The target is the ATP-cone domain of the transcriptional repressor NrdR from Lactobacillus delbrueckii subsp. bulgaricus.

Target sequence: LLVIKNDGTREAFSREKILNGVAAACQKRPVTSEQLNKLVDNVENRIRAKGVSEIYSKEIGELVMDQLADIDDVAYIRFASIYRQFTDMSS

Starting minibinder: NFLRRERNAKIRRRAYRAASKYSDPIYRYLFGSGDDEEVEEEFNPAATKFADATDRIVEEVEAEAQ

This is the structural model for those sequences.
């Protein structure tokens, strides 16, 4: 499984990057390590269920936001605010 | 509920404006490519500062709700 980054390069899928990004969004929030690991497990399962060999990084970001919206409002807002900066600054 | 939606809307708008200060290192780590060591060194402090900023925004918005 490869992740297609914004510049078109491909990287191997990294659970650690996703977990670190979500953990950063959940700083000082009432979100446990168990909830974070389950979120990442759900994202991985959703990706593998697609049956693809490549996925865009922005698609992963959308899957993360779907999960965060059910866990913590502020963590969701933090992650989504960074994501929207990216989509607004595509150049 | 209605009050929670208005609270979240205020927080979203202020967090979006604050995010522009910190977005480059966070964006590069999550969505960009580059040297992982350098990118990680910039990511962590930016993410912490953004988290601190959003905590203050939440406190301000909640204080205004009184």
């Amino acid at each position: 499984l490869l992740v297609i980054k914004n510049d078109g390069t491909r990287e191997a899928f990294s659970r650690e990057k996703i977990l670190n990004g979500v953990a950063a969004a959940c700083q000082k929030r009432p979100v446990t390590s168990e909830q974070l690991n389950k979120l990442v497990d759900n994202v991985e399962n959703r990706i593998r269920a697609k049956g693809v060999s490549e996925i865009y990084s922005k698609e992963i970001g959308e899957l993360v936001m779907d999960q965060l919206a059910d866990i913590d409002d502020v963590a969701y807002i933090r992650f989504a605010s960074i994501y929207r900066q990216f989509t607004d600054m595509s150049s | 509920n209605f009050l929670r939606r208005e609270r979240n809307a205020k927080i979203r708008r202020r967090a979006y404006r604050a995010a522009s200060k910190y977005s480059d290192p966070i964006y590069r780590y999550l969505f960009g490519s580059g040297d992982d060591e350098e990118v990680e060194e910039e990511f962590n402090p930016a993410a912490t500062k953004f988290a601190d900023a959003t905590d203050r925004i939440v406190e301000e918005v909640e204080a205004e709700a009184q």

All structures and outcomes described here are model predictions, and none comes from an experiment.

The first variant makes the substitution L30->R in the binder's first helix, and computed binding goes down sharply. In the starting design, which serves as the reference, the backbone of L30 hydrogen bonds to the target's K5. With arginine, the binder cannot be placed reliably on the target, so there are no new contacts to read. A long, charged side chain may be hard to accommodate where leucine fits.

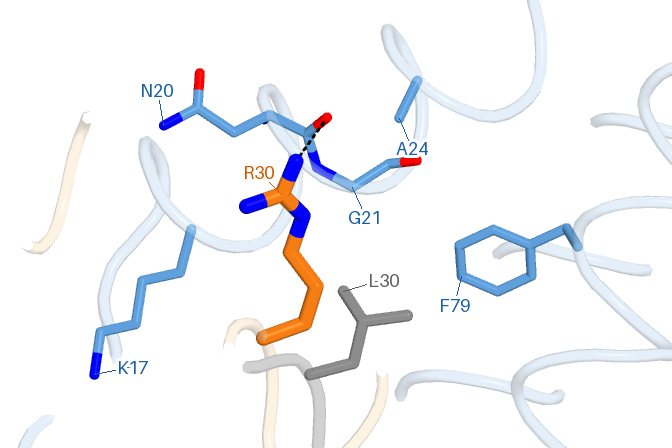
L30->R beside the target's K17, N20, G21, A24 and F79, with the old side chain gray, the new one orange and target residues blue. Throughout, dashed lines are the polar contacts of just the one model drawn; the description keeps to bonds found in a majority of the models.

With F43->N, in the second helix, computed binding goes down a long way. The reference's phenylalanine lies against the target's N20 and A24, whereas the variant has no dependable bound arrangement. Small, polar asparagine probably cannot replace the broad nonpolar surface of the ring.

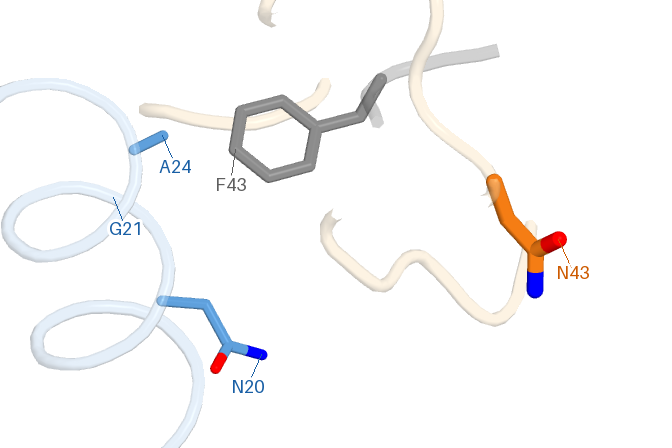
F43->N, overlaid on the reference's pose, with the target's N20, G21 and A24.

Y29->I, in the first helix, sends computed binding down. Tyrosine rests on the target's K17 and N20 and hydrogen bonds to N20, while isoleucine, shorter and without a hydroxyl, only grazes K5 and K17. The binder's Y16, A19 and S23 also lose their contacts with the target's Q85, suggesting that this tyrosine helps seat the whole helix.

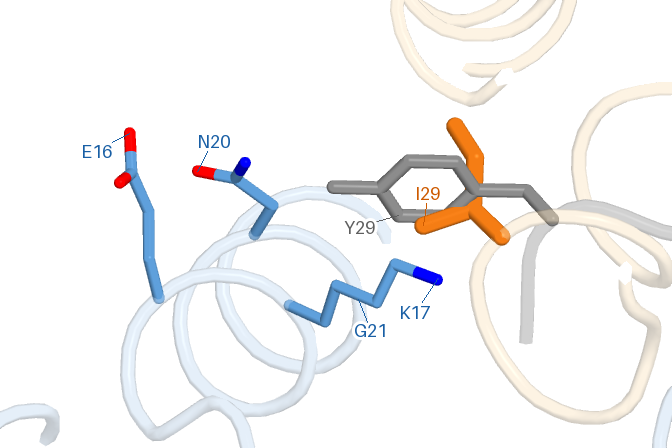
Y29->I near the target's E16, K17, N20 and G21.

For R7->F + T54->V, computed binding stays about level. In the first helix, the salt bridge from R7 to the target's D73 disappears, and phenylalanine finds no lasting partner. In the second, valine gives up threonine's hydrogen bond to the target's R78 but still leans on that residue, as the binder's A51 now does too. Either both polar interactions are dispensable or the substitutions offset each other. Neither is carried forward.

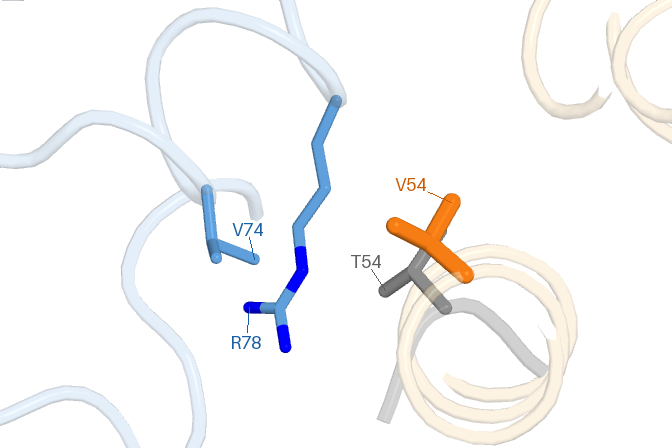
T54->V with the target's V74 and R78.

D36->G makes little difference to computed binding. Neither aspartate nor glycine at this loop position keeps a steady contact with the target, so removing the charge has no obvious interaction to disturb. The reference keeps D36.

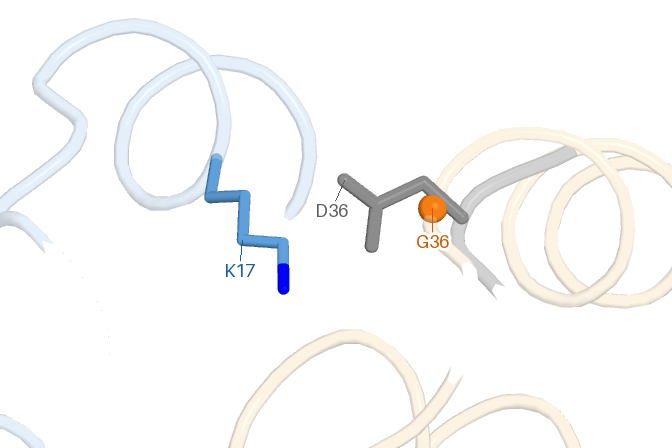
D36->G and the target's K17.

On making Y27->I in the first helix, computed binding goes up strongly. Tyrosine touches the target's N6 and F86 and hydrogen bonds to N6. Isoleucine leaves N6 and settles against Q85 and F86, so a compact, branched hydrophobic group appears to suit this surface better than a long aromatic one. The gain comes despite the loss of both that hydrogen bond and the salt bridge between the binder's R4 and the target's D73. This variant becomes the reference.

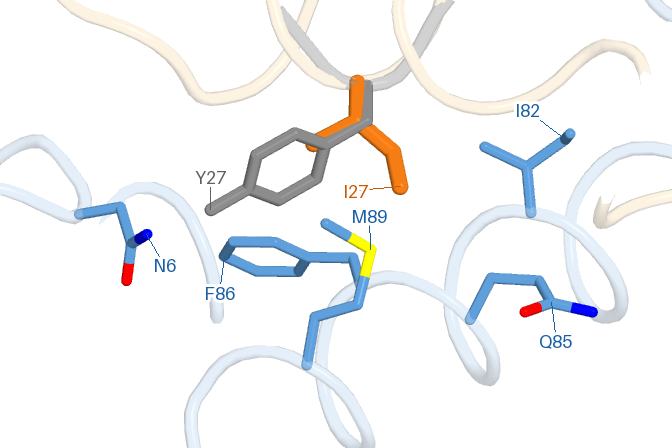
Y27->I among the target's N6, I82, Q85, F86 and M89.

F43->L + A47->Y, both in the second helix, brings computed binding down steeply. Leucine fails to hold phenylalanine's contacts with the target's N20 and A24. Tyrosine presses against A24 and A25, where alanine only skims A24 and Q27. Although new salt bridges form elsewhere, the binder's N8, A51 and V58 lose their contacts with the target's D73, Q27 and V74, respectively. The missing ring at 43, the added bulk at 47 or both could be responsible.

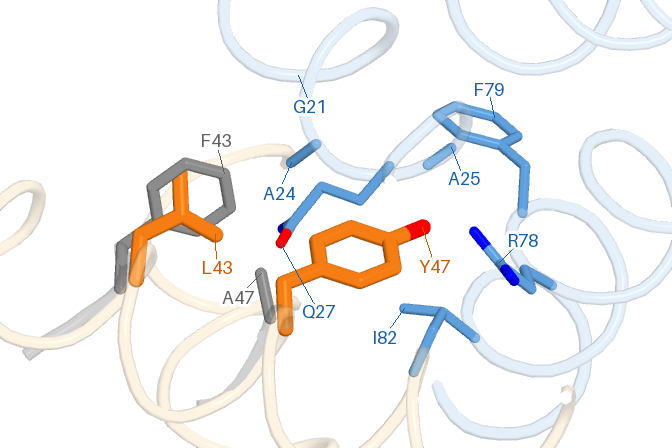
F43->L + A47->Y with the target's G21, A24, A25, Q27, R78, F79 and I82.

Computed binding goes down markedly with A19->M in the first helix. Alanine sits against the target's S81 and Q85, and methionine reaches I82 and Q85. Meanwhile, the binder loses its hydrogen bonds from N8 to D73 and from the Y16 backbone to Q85, along with the contact between F43 and the target's N20. The likely explanation is that the helix lies close to the target here, and a longer side chain displaces it.

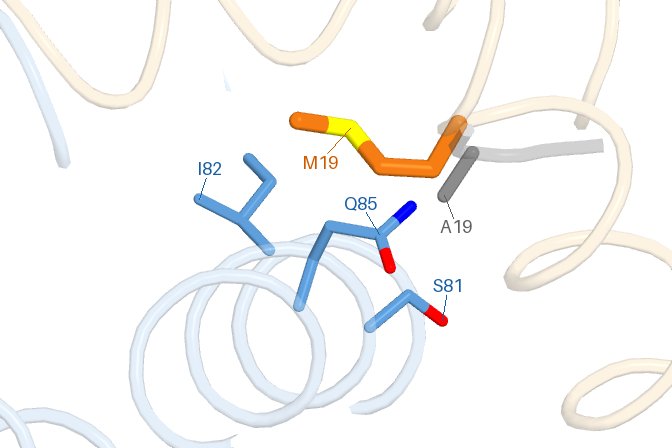
A19->M facing the target's S81, I82 and Q85.

With R12->F, also in the first helix, computed binding goes up. The reference's arginine merely brushes the target's Y76, I77 and S81, whereas phenylalanine lies across I77, A80, S81 and R84. The ring plausibly covers this partly nonpolar patch better, and it removes a positive charge that lies near the target's R84 in the starting design. A few contacts elsewhere are lost, including those of the binder's A19 and F50 with S81. F12 joins I27 in the new reference.

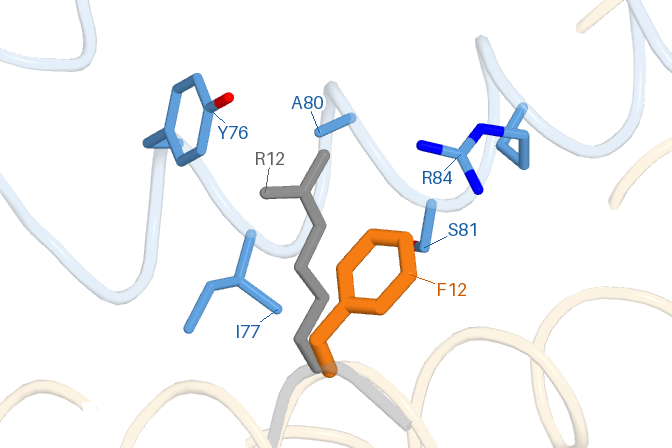
R12->F with the target's Y76, I77, A80, S81 and R84.

At the neighboring position, I11->H takes computed binding far down. Both side chains touch the target's I77, but histidine's flat, polar ring is probably a poorer partner for an aliphatic residue. The second helix also rearranges its contacts: the binder's F43, T48 and A51 let go of the target's A24, Q27 and R78, respectively, and a new salt bridge from D55 to the target's K28 does not compensate.

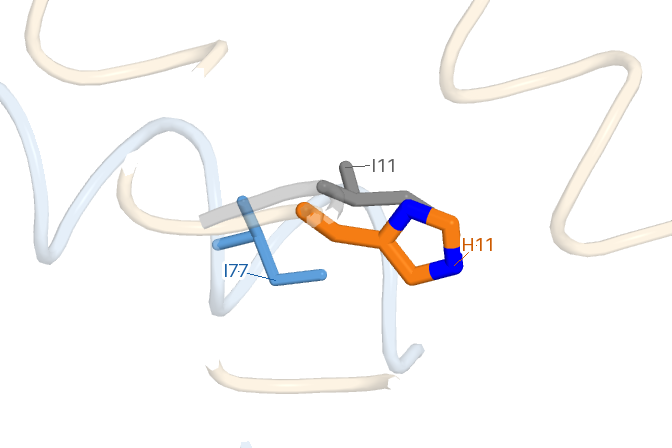
I11->H next to the target's I77.

When the binder receives I27->S, computed binding goes down. Serine still touches the target's F86 but loses isoleucine's contact with Q85, and the binder's S23 slips off Q85 as well. Taken with the tyrosine result, this suggests that position 27 needs a medium-sized hydrophobic side chain, and that simply being smaller than tyrosine does not deliver the full benefit.

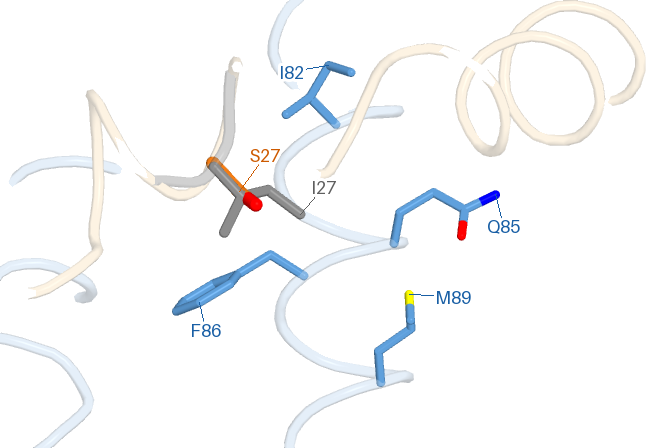
I27->S with the target's I82, Q85, F86 and M89.

Under R7->M + A19->K, computed binding goes down heavily. The binder's R7 has only a marginal contact with the target's D73 in this reference, and methionine has no steady one. Lysine touches the target's Q85 just as alanine does, so these contacts alone do not explain the drop. Crowding at position 19 would agree with the methionine result there, but the pair does not separate the two effects.

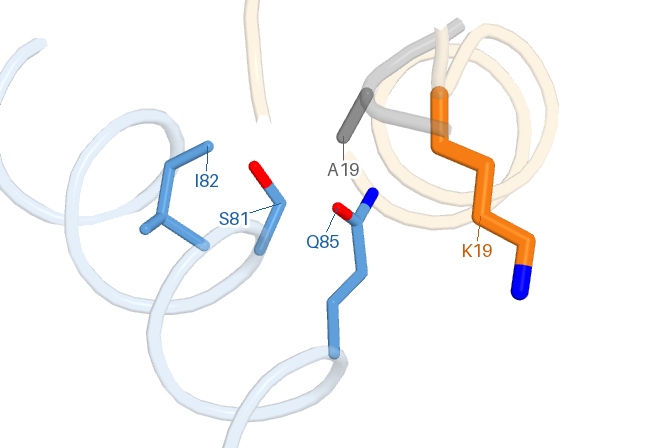
A19->K beside the target's S81, I82 and Q85.

L30->N drives computed binding down by a wide margin. In the current reference, leucine makes its backbone hydrogen bond to the target's K5 and also nestles against F79. Asparagine makes only glancing contact with K5, G21, S57 and F79. Since both a long charged residue and a short neutral polar one do badly here, the site seems to require a hydrophobic side chain, which may also hold the backbone in position for its hydrogen bond.

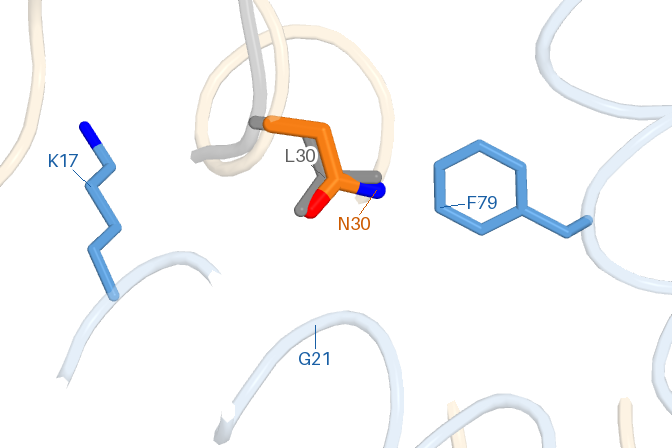
L30->N with the target's K17, G21 and F79.

Combining S33->P + T54->V moves computed binding up. In the loop, serine touches the target's K5 and hydrogen bonds to D7, while proline simply rests on D7. Valine again keeps contact with the target's R78 without threonine's hydrogen bond. Elsewhere, the binder's F43 regains the target's N20, and the binder's D35 no longer sits close to the like-charged E11 of the target. Proline may restrain the loop in a useful shape, but neither substitution is made alone, so the credit belongs to the pair. Both enter the reference.

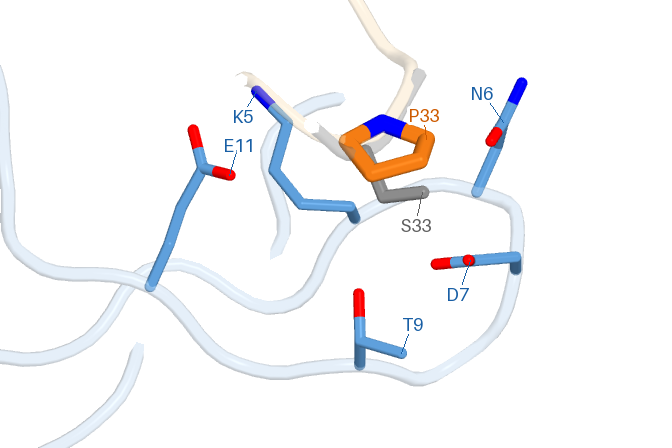
S33->P near the target's K5, N6, D7, T9 and E11.

A63->R leaves computed binding essentially unchanged. Near the end of the second helix, neither alanine nor arginine engages the target. The binder's S23 loses its contact with the target's Q85 at no evident cost, and the substitution is not kept.

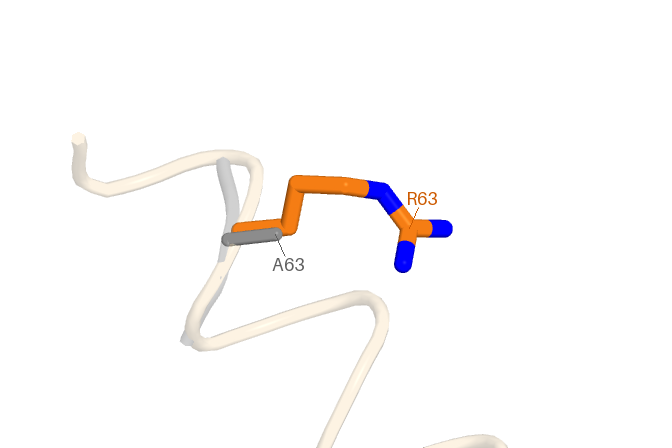
A63->R, with no target residue close enough to be drawn.

After P33->V in the loop, computed binding goes down. Proline's contact with the target's D7 gives way to faint touches on K5, D7, T9 and E11, and the backbone-to-backbone hydrogen bond between the binder's F31 and the target's N6 is lost. Valine is similar in size and also nonpolar, so proline's advantage probably comes from its ring, which restricts the backbone and may keep nearby residues aligned with the target.

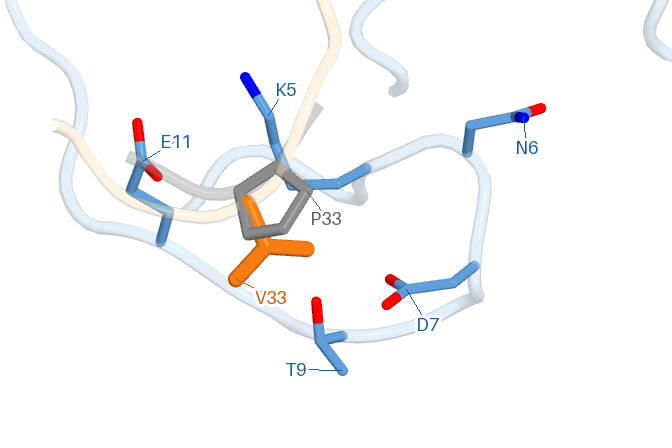
P33->V with the target's K5, N6, D7, T9 and E11.

Computed binding holds roughly steady with S23->A in the first helix. Alanine touches the target's Q85 as serine does, implying that the hydroxyl adds little. The reference retains serine.

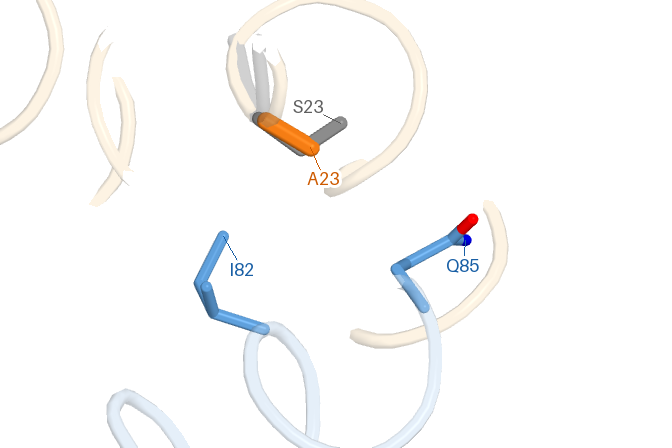
S23->A with the target's I82 and Q85.

S20->P, in the same helix, has no clear effect on computed binding. Proline sits more firmly against the target's Q85 than serine does, and the binder's N8 gains a contact with D73, but the binder's S23 loses Q85. These changes may cancel, and although proline often disrupts helices, no penalty is apparent here. The substitution is not adopted.

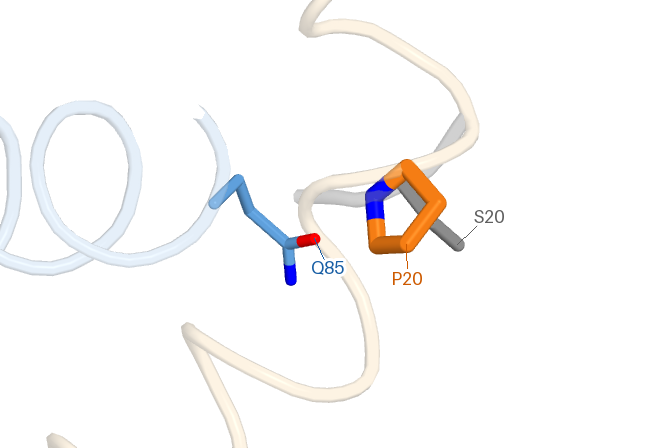
S20->P beside the target's Q85.

The best design overall carries R12->F + Y27->I + S33->P + T54->V. Its computed binding is far above that of the starting design, and its interface is predicted with confidence.

Final sequence: NFLRRERNAKIFRRAYRAASKYSDPIIRYLFGPGDDEEVEEEFNPAATKFADAVDRIVEEVEAEAQ

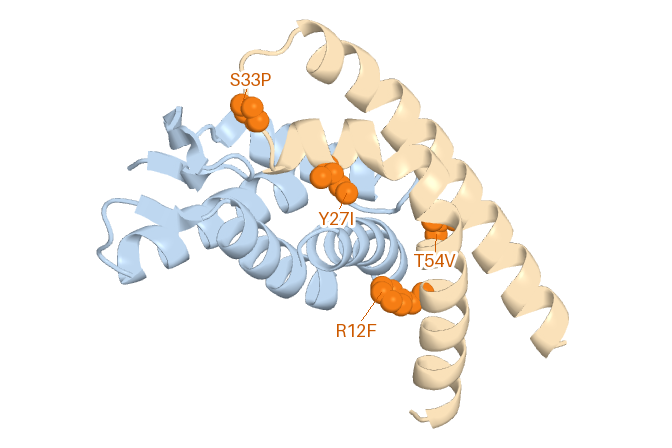
The whole final complex, with the target pale blue, the binder pale orange and the side chains that differ from the start as orange spheres.

For this target, the predictions favor well-fitted hydrophobic side chains along the helical surface from I77 to F86. On the binder, that means an aliphatic residue at 11 against the target's I77, phenylalanine at 12 across I77, A80, S81 and R84, and a small residue at 19 facing Q85. It also means isoleucine at 27 against Q85 and F86, the source of the clearest gain from a single substitution.

Further along the binder, the predictions favor tyrosine at 29 for the target's K17 and N20, leucine at 30, and phenylalanine at 43 over N20 and A24. Proline at 33, adopted together with valine at 54, appears to support the backbone pairing of the binder's F31 with the target's N6. The binder's Y16, I26, F31 and F50 also line the modelled interface, and D52 and D55 form salt bridges to the target's K28 and R78, but their side-chain preferences are untested. Positions 20, 23, 36 and 63 tolerate the substitutions tried.

The predictions argue against polar or charged replacements at binder positions 11, 27, 30 and 43, a long side chain at 19, and giving up the tyrosine at 29 or the proline at 33. They also caution against preserving every hydrogen bond, since on this surface computed binding can go up when one is traded for a better nonpolar fit.